A minibinder for a bacterial PadR-family protein

The target is a bacterial transcription regulator PadR N-terminal domain-containing protein.

Target sequence: MSILSKQEELILLAVWRLHDEAYGVKIRKYLIEVTGCDISIGGIYVPLDRLVRKEFLQAYQGEPTPERGGMSKRYYKLTSEGVEALQEARRVHETLWEGLPQPSFSSG

Starting binder sequence: MKTRRERLMERAEALRRENPDDGRINFYLQGIEEYLGEDADEPSAAPDLEEIPELLILLERLGRERRARRQQQ

The predicted pose of the binder on its target:
């Protein structure tokens, strides 16, 4: 059983959401928009590299776009192992969230 | 005179030529190249050109260290 880091979980979910449009630039843009947090370029590509090496993602080359002089993009898709890791992370999160008592705060 | 984007692309291409078989360095280089190649005419899509030089410095150092290690085998 492998516990995903927060970075890894966000990246896997972004790849799942983006479907056939999941390449690094778009993944970063999507996550910045959703979280409202500034995420560095290294903050996207480091966990992408790790997830591919762990076989939670599979990388593939897409077709070049004419506007960019024929440069292809590296796209990502979830593997079954990546989906299973996300499902386990969700199960753990649901357990940890369940039944939380109301926190006490000082108002002063 | 070359733009800052063109100079950064040239640095990335040089680093790739220096490390043609290093899959890890080339993974990161493709990411940088994709970002430098993104549509620069969209103001909301402008790349973070300040971070890219820092990433290239780290990759240039990593490439030198990995090549030096291979030469000492």
């Amino acid at each position: 059983m492998s516990i995903l880091s927060k970075q890894e979980e966000l990246i896997l979910l972004a790849v799942w959401r983006l479907h056939d449009e999941a390449y690094g630039v778009k993944i970063r843009k999507y996550l910045i928009e959703v979280t409202g947090c500034d995420i560095s370029i290294g903050g996207i590509y480091v966990p992408l590299d790790r997830l591919v090496r762990k076989e939670f993602l599979q990388a593939y080359q897409g077709e070049p776009t004419p506007e960019r002089g024929g440069m292809s993009k590296r796209y990502y898709k979830l593997t079954s192992e990546g989906v299973e890791a996300l499902q386990e992370a969700r199960r753990v999160h649901e357990t940890l969230w369940e039944g939380l008592p109301q926190p006490s705060f000082s108002s002063g | 005179m070359k733009t800052r984007r063109e100079r950064l692309m040239e640095r990335a291409e040089a680093l790739r030529r220096e490390n043609p078989d290093d899959g890890r360095i080339n993974f990161y280089l493709q990411g940088i190249e994709e970002y430098l190649g993104e549509d620069a005419d969209e103001p909301s899509a402008a790349p973070d050109l300040e971070e890219i030089p820092e990433l290239l410095i780290l990759l240039e150092r990593l490439g030198r260290e990995r090549r030096a290690r291979r030469q000492q085998q």

The effect of each change is inferred from modelling, so structures and outcomes alike are computed, not measured.

1. The first step changes the binder at three places: F27D, Y35S and E51N. In its second helix, Phe27 lies against target Leu48, Asp49, Arg74 and Tyr76, while Tyr35 touches target Val25 and Ile41 and hydrogen-bonds to Arg28. In its third helix, Glu51 hydrogen-bonds to the target backbone at Ile41 and Gly42. The modelled interface deteriorates sharply, and the starting design remains the current lead. No reliable binding arrangement emerges. Losing two aromatic rings and a carboxylate probably removes too much at once, though their shares cannot be separated.

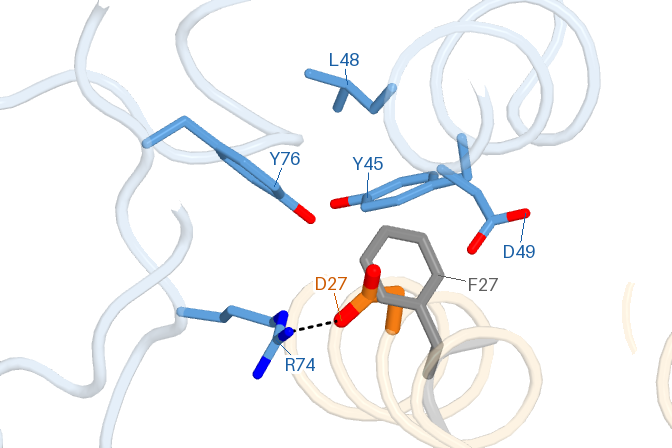
F27D beside target Tyr45, Leu48, Asp49, Arg74 and Tyr76, with the old side chain gray, the new one orange and target residues blue. Each close-up shows one of several predicted models, with close polar atoms joined by dashes; only those that persist from model to model count as bonds in the text.

2. Y35V is made alone, replacing the binder tyrosine that reaches target Val25, Ile41 and Arg28. The variant scores below the current lead and cannot be placed on the target with confidence. Valine is shorter and has no hydroxyl, so the design at this stage may depend on the tyrosine's reach or its hydrogen bond.

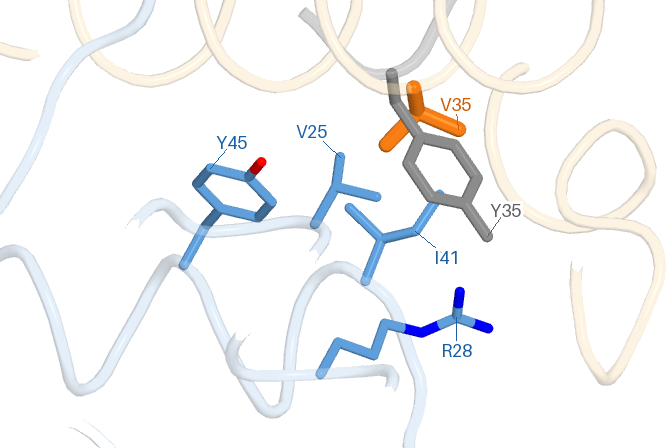
Y35V with target Val25, Arg28, Ile41 and Tyr45.

3. R24Y, Q30D and G37Q all fall in the binder's second helix. Arg24 forms a salt bridge with target Asp49 while close to the like charge of Arg53. Binder Gln30 hydrogen-bonds to target Gln61 and Arg74, and binder Gly37 grazes target Arg68. The modelled interface deteriorates. The new Asp30 pairs with target Arg74, Gln37 meets target Arg68 and Met71, and binder Glu38 gains a salt bridge to that Arg68. However, Tyr24 hardly reaches the target, and binder Tyr28 loses its hydrogen bond to target Asp49. The new pairings apparently fail to make up for what is lost.

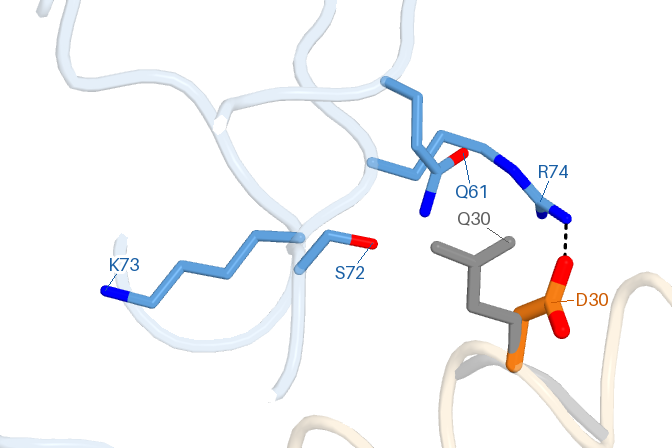
Q30D with target Gln61, Ser72, Lys73 and Arg74.

4. E33M and D39I replace two acidic binder residues with hydrophobic ones. Glu33, in the second helix, brushes target Met71, and Asp39, in the following loop, brushes target Arg68. This design scores above the current lead, and both changes are carried forward. Met33 still makes only glancing contact, and Ile39 has no lasting partner. Elsewhere, binder Glu38 settles against target Tyr23, and binder Tyr35 loses its bond to target Arg28. The direct contacts do not explain the gain, which may reflect a small shift in how the binder sits.

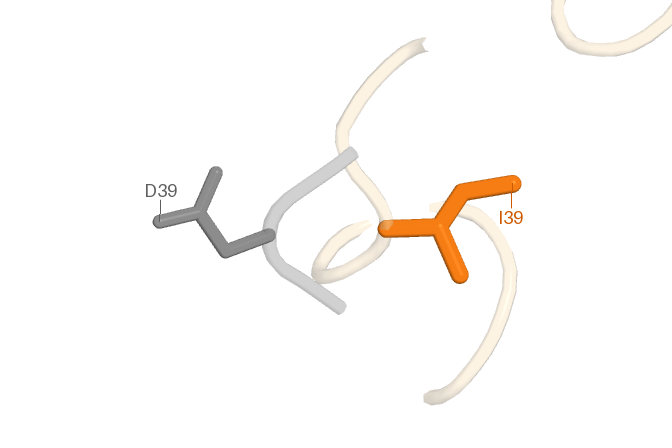
D39I, with the old binder laid onto the new pose and no target residue near enough to draw.

5. The next step combines M1G, R24Q and Y28F. Binder Met1 has no stable contact, Arg24 sits near the positive charge of target Arg53, and Tyr28 rests on target Tyr45, Val46 and Asp49, hydrogen-bonding to the last. The result is about level with the current lead, and the changes are not kept. Gln24 hydrogen-bonds to target Asp49 and touches Arg53, while Phe28 retains the tyrosine's packing partners. This suggests that the ring at position 28 matters more than the hydroxyl.

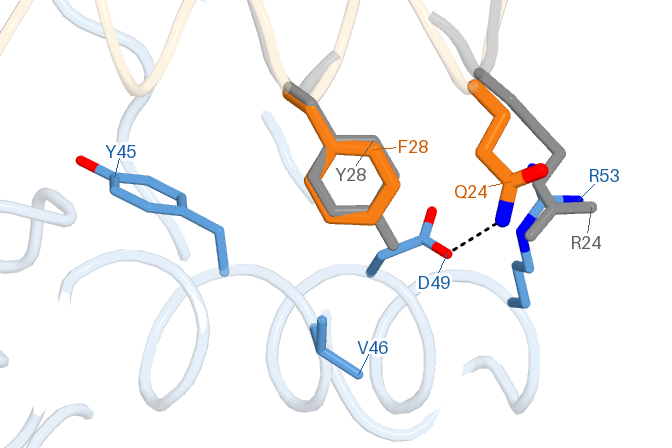
Y28F and R24Q with target Tyr45, Val46, Asp49 and Arg53.

6. N26W puts a large ring in the binder's second helix, where Asn26 only skims target Arg74. The modelled interface deteriorates. Tryptophan makes the same marginal contact, so its bulk adds no useful packing, but the contacts leave the loss itself unexplained.

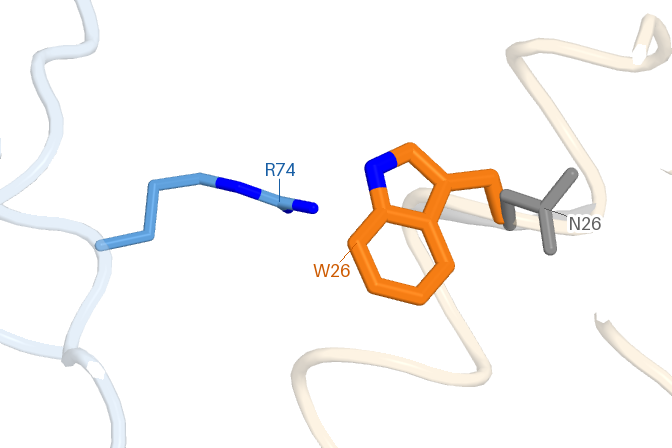
N26W with target Arg74.

7. F27L, Q30H and E51M are made together. Binder Phe27 sits among target Tyr45, Leu48, Asp49, Arg74 and Tyr76, Gln30 bonds to target Gln61 and Arg74, and Glu51 bonds to the target backbone at Ile41 and Gly42. The variant scores far below the current lead, with no dependable placement. Leucine may be a poor substitute for a flat ring, and methionine cannot reproduce a carboxylate's hydrogen bonds, although any of the three changes could contribute.

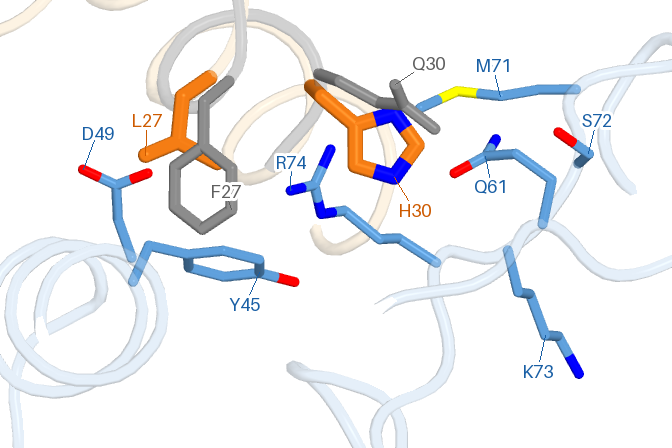
F27L and Q30H with target residues including Tyr45, Asp49, Gln61 and Arg74.

8. P47A changes a proline in the binder's third helix that has no persistent contact with the target. The modelled interface improves, and Ala47 becomes part of the current lead. Alanine makes no persistent contact either, so the effect is presumably indirect. It restores a backbone NH and favors helical structure, which may help this helix present its interface residues.

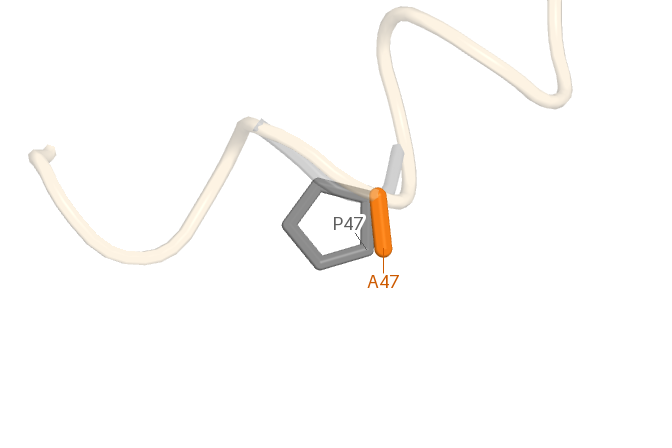
P47A, with no target residue near enough to draw.

9. Y28F, Y35V and G37D alter the binder's second helix. Tyr28 lies on target Tyr45, Val46 and Asp49 and bonds to that aspartate, Tyr35 now touches only target Ile41, and Gly37 has no regular partner. The combination scores above the current lead, and all three changes are kept. Phe28 and Val35 preserve the packing partners of the tyrosines, and Asp37 reaches target Met71. Binder Gln30 moves a hydrogen bond from target Arg74 to the Ser72 backbone, while target Tyr45 bonds to binder Glu34 instead of the Gly31 backbone. No single change can take the credit. Valine, costly in step 2, may be tolerated here because Tyr35 has already lost its contacts with target Val25 and Arg28, or because the other changes compensate.

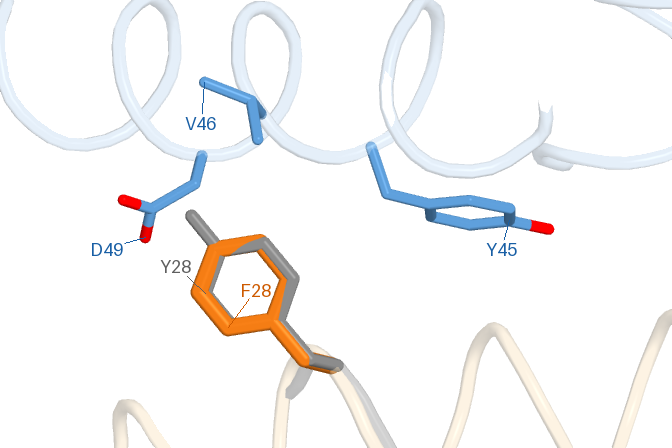
Y28F with target Tyr45, Val46 and Asp49.

10. Q30S and D48Y involve both contacting helices. Binder Gln30 bonds to the backbone of target Ser72 and leans on Arg74, while binder Asp48 forms a salt bridge with target Arg28 and touches Ile41. The modelled interface deteriorates greatly. Ser30 scarcely reaches target Arg74. Tyr48 still contacts both target partners, but offers Arg28 a neutral hydrogen bond in place of a charge pair. The shorter reach, the missing charge or both are likely responsible.

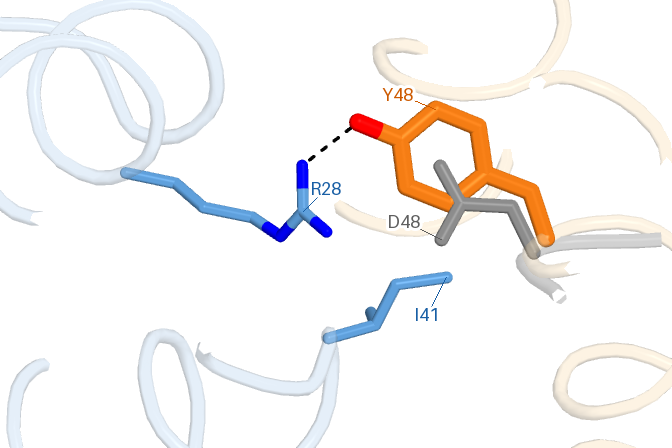
D48Y with target Arg28 and Ile41.

11. E51K reverses a charge in the binder's third helix, where Glu51 fits against target Ser40 and Ile41 and bonds to the backbone of Ile41 and Gly42. The design scores far below the current lead. Lys51 holds no stable contact, and a new salt bridge between binder Glu42 and target Lys29 does not compensate. Target Ile41 and Gly42 begin a helix, where exposed backbone NH groups welcome a carboxylate. Glutamate probably caps this helix end, which lysine's positively charged side chain cannot do.

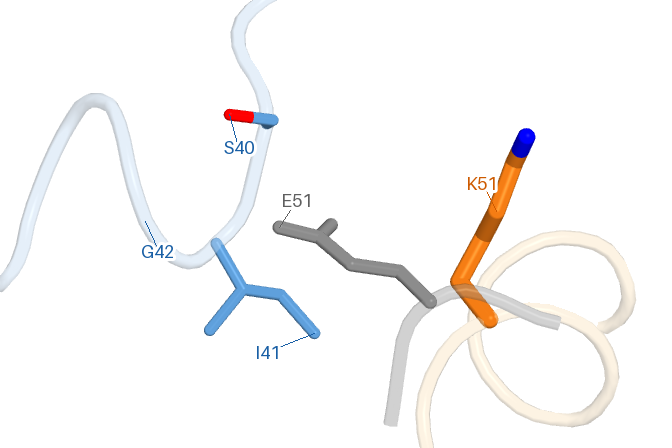
E51K with target Ser40, Ile41 and Gly42.

12. F27N, D48W and E51L replace the binder ring lying between target Tyr45, Leu48, Asp49, Arg74 and Tyr76, the aspartate paired with target Arg28, and the glutamate bonded to the target backbone. A large deterioration of the modelled interface follows, and no trustworthy arrangement is found. Step 11 suggests that losing Glu51 could account for much of this, but the other two changes also remove side chains well matched to their surroundings.

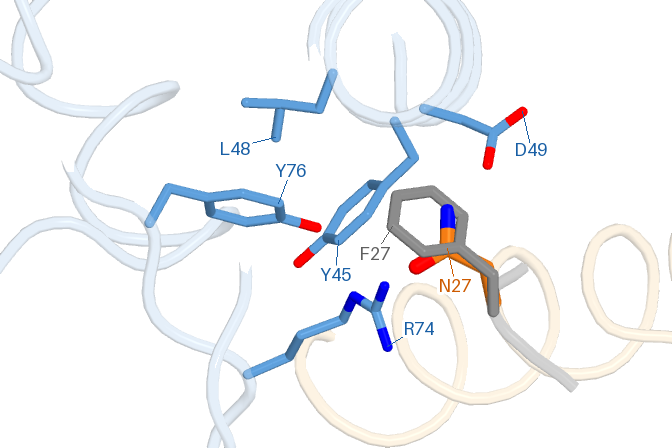
F27N with target Tyr45, Leu48, Asp49, Arg74 and Tyr76.

13. This step pairs R24Q with L55M. Binder Arg24 forms a salt bridge with target Asp49 while lying against Arg53, and Leu55, in the binder's third helix, touches target Ile41. The modelled interface is essentially unchanged, so the current lead stands. Gln24 hydrogen-bonds to target Asp49, and Met55 keeps the hydrophobic contact. Giving up the salt bridge may be offset by relief of the repulsion between the arginines.

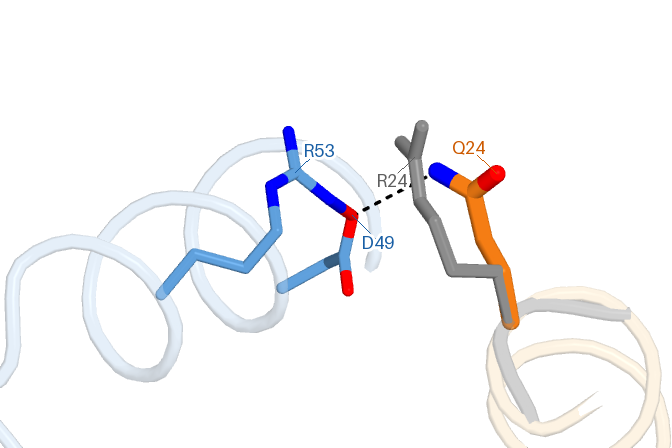
R24Q with target Asp49 and Arg53.

14. T3S changes a loop residue near the binder's amino terminus that has no sustained contact with the target. The variant scores about the same as the current lead and is not retained. Serine likewise stays out of the interface, so the missing methyl group probably matters little.

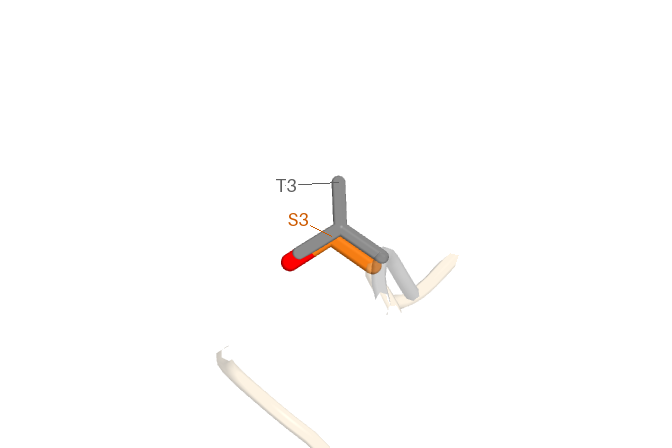
T3S, with no target residue near enough to draw.

15. R24D, F27L and E34Q run along the binder's second helix. Arg24 pairs with target Asp49, and Phe27 occupies its site beside target Leu48 and Tyr76. Binder Glu34 touches target Lys73 and hydrogen-bonds to Tyr45 and the Arg74 backbone. The design scores far below the current lead, and its position on the target becomes uncertain. Asp24 may be repelled by target Asp49, leucine lacks the aromatic face, and Gln34 gives up a negative charge near basic target residues. These effects cannot be told apart here.

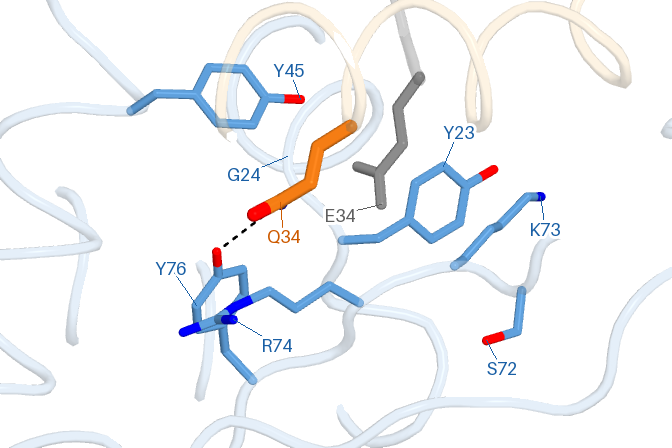
E34Q with target residues including Tyr23, Tyr45, Lys73 and Arg74.

16. D37A trims the binder aspartate that rests against target Met71. The modelled interface holds about steady, and the current lead keeps Asp37. Ala37 only grazes the methionine. Binder Gln30 switches its hydrogen bond from target Ser72 back to Arg74, and binder Glu34 loses its packing against target Lys73. The aspartate therefore seems dispensable, and is unlikely to be the main source of the gain in step 9.

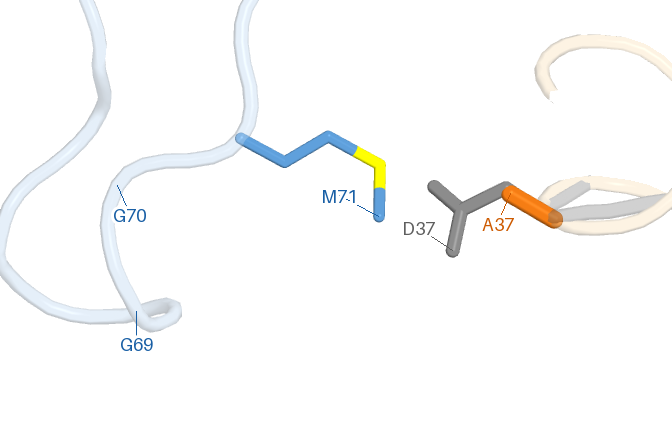
D37A with target Gly69, Gly70 and Met71.

17. R24Q, F27H and I52L are combined. Binder Arg24 pairs with target Asp49, Phe27 contacts target Tyr45, Leu48, Asp49, Arg74 and Tyr76, and Ile52, in the third helix, touches target Ile41. The variant scores below the current lead. Gln24 bonds to target Asp49, and Leu52 keeps the isoleucine's partner. His27 bonds to the backbone of target Tyr45 and still meets Leu48 and Asp49, but loses Arg74 and Tyr76. Since R24Q appears in two neutral steps, the smaller, more polar ring is the likeliest cause, though I52L is not ruled out.

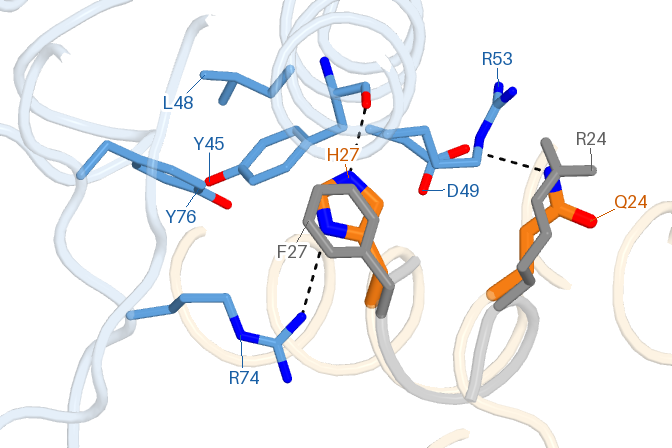
F27H and R24Q with target Tyr45, Leu48, Asp49, Arg53, Arg74 and Tyr76.

18. A40T alters the loop between the binder's second and third helices, where Ala40 has no consistent target contact. The modelled interface is much as before, and the change is not adopted. Threonine finds no partner either, which probably explains the lack of effect.

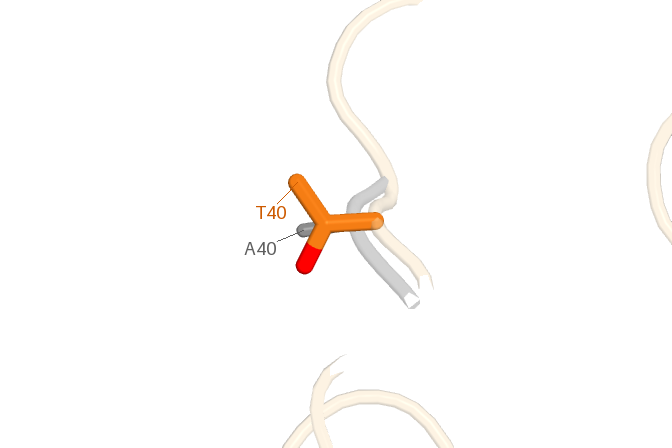
A40T, with no target residue near enough to draw.

The best design overall is the one from step 9. It carries Y28F, E33M, Y35V, G37D, D39I and P47A, scores far above the starting design, and has a confidently predicted interface.

Final binder sequence: MKTRRERLMERAEALRRENPDDGRINFFLQGIMEVLDEIADEPSAAADLEEIPELLILLERLGRERRARRQQQ

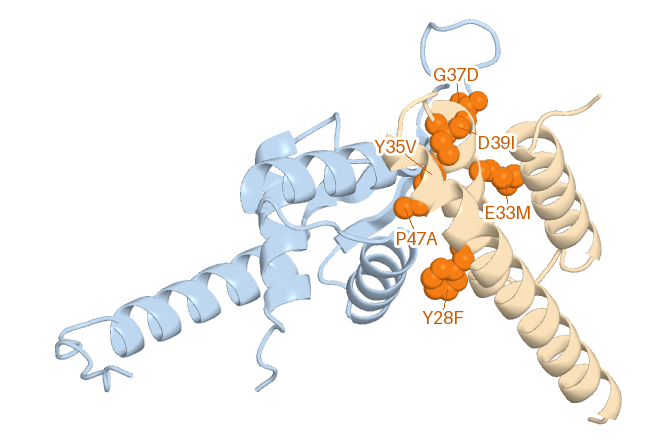
The final complex, with the target pale blue, the binder pale orange and the side chains that differ from the start shown as orange spheres.

The predictions favor a binder with two main anchors. One is Glu51, whose carboxylate meets the target backbone at Ile41 and Gly42; reversing its charge is enough to cause a large loss. The other appears to be Phe27, spanning target Tyr45, Leu48, Asp49, Arg74 and Tyr76. Every design with aspartate, asparagine, leucine or histidine there scores lower, although that position is never changed alone.

Around these, the favored binder has an aromatic ring at 28 against target Tyr45 and Val46, with no apparent need for a hydroxyl, and hydrophobic side chains at 35, 52 and 55 around target Ile41. It also keeps Gln30 beside target Ser72 and Arg74, Glu34 bonded to target Tyr45, and Asp48 paired with target Arg28, though the evidence for these three comes from combined changes. Either arginine or glutamine at binder position 24 can engage target Asp49.

The predictions argue against shortening binder Gln30, removing the acids at 34, 48 and 51, or placing tryptophan at 26. They also favor some residues with little or no direct contact, namely alanine over proline at 47 and the pair Met33 and Ile39 over the original acids, perhaps because these help position the side chains that carry the interface.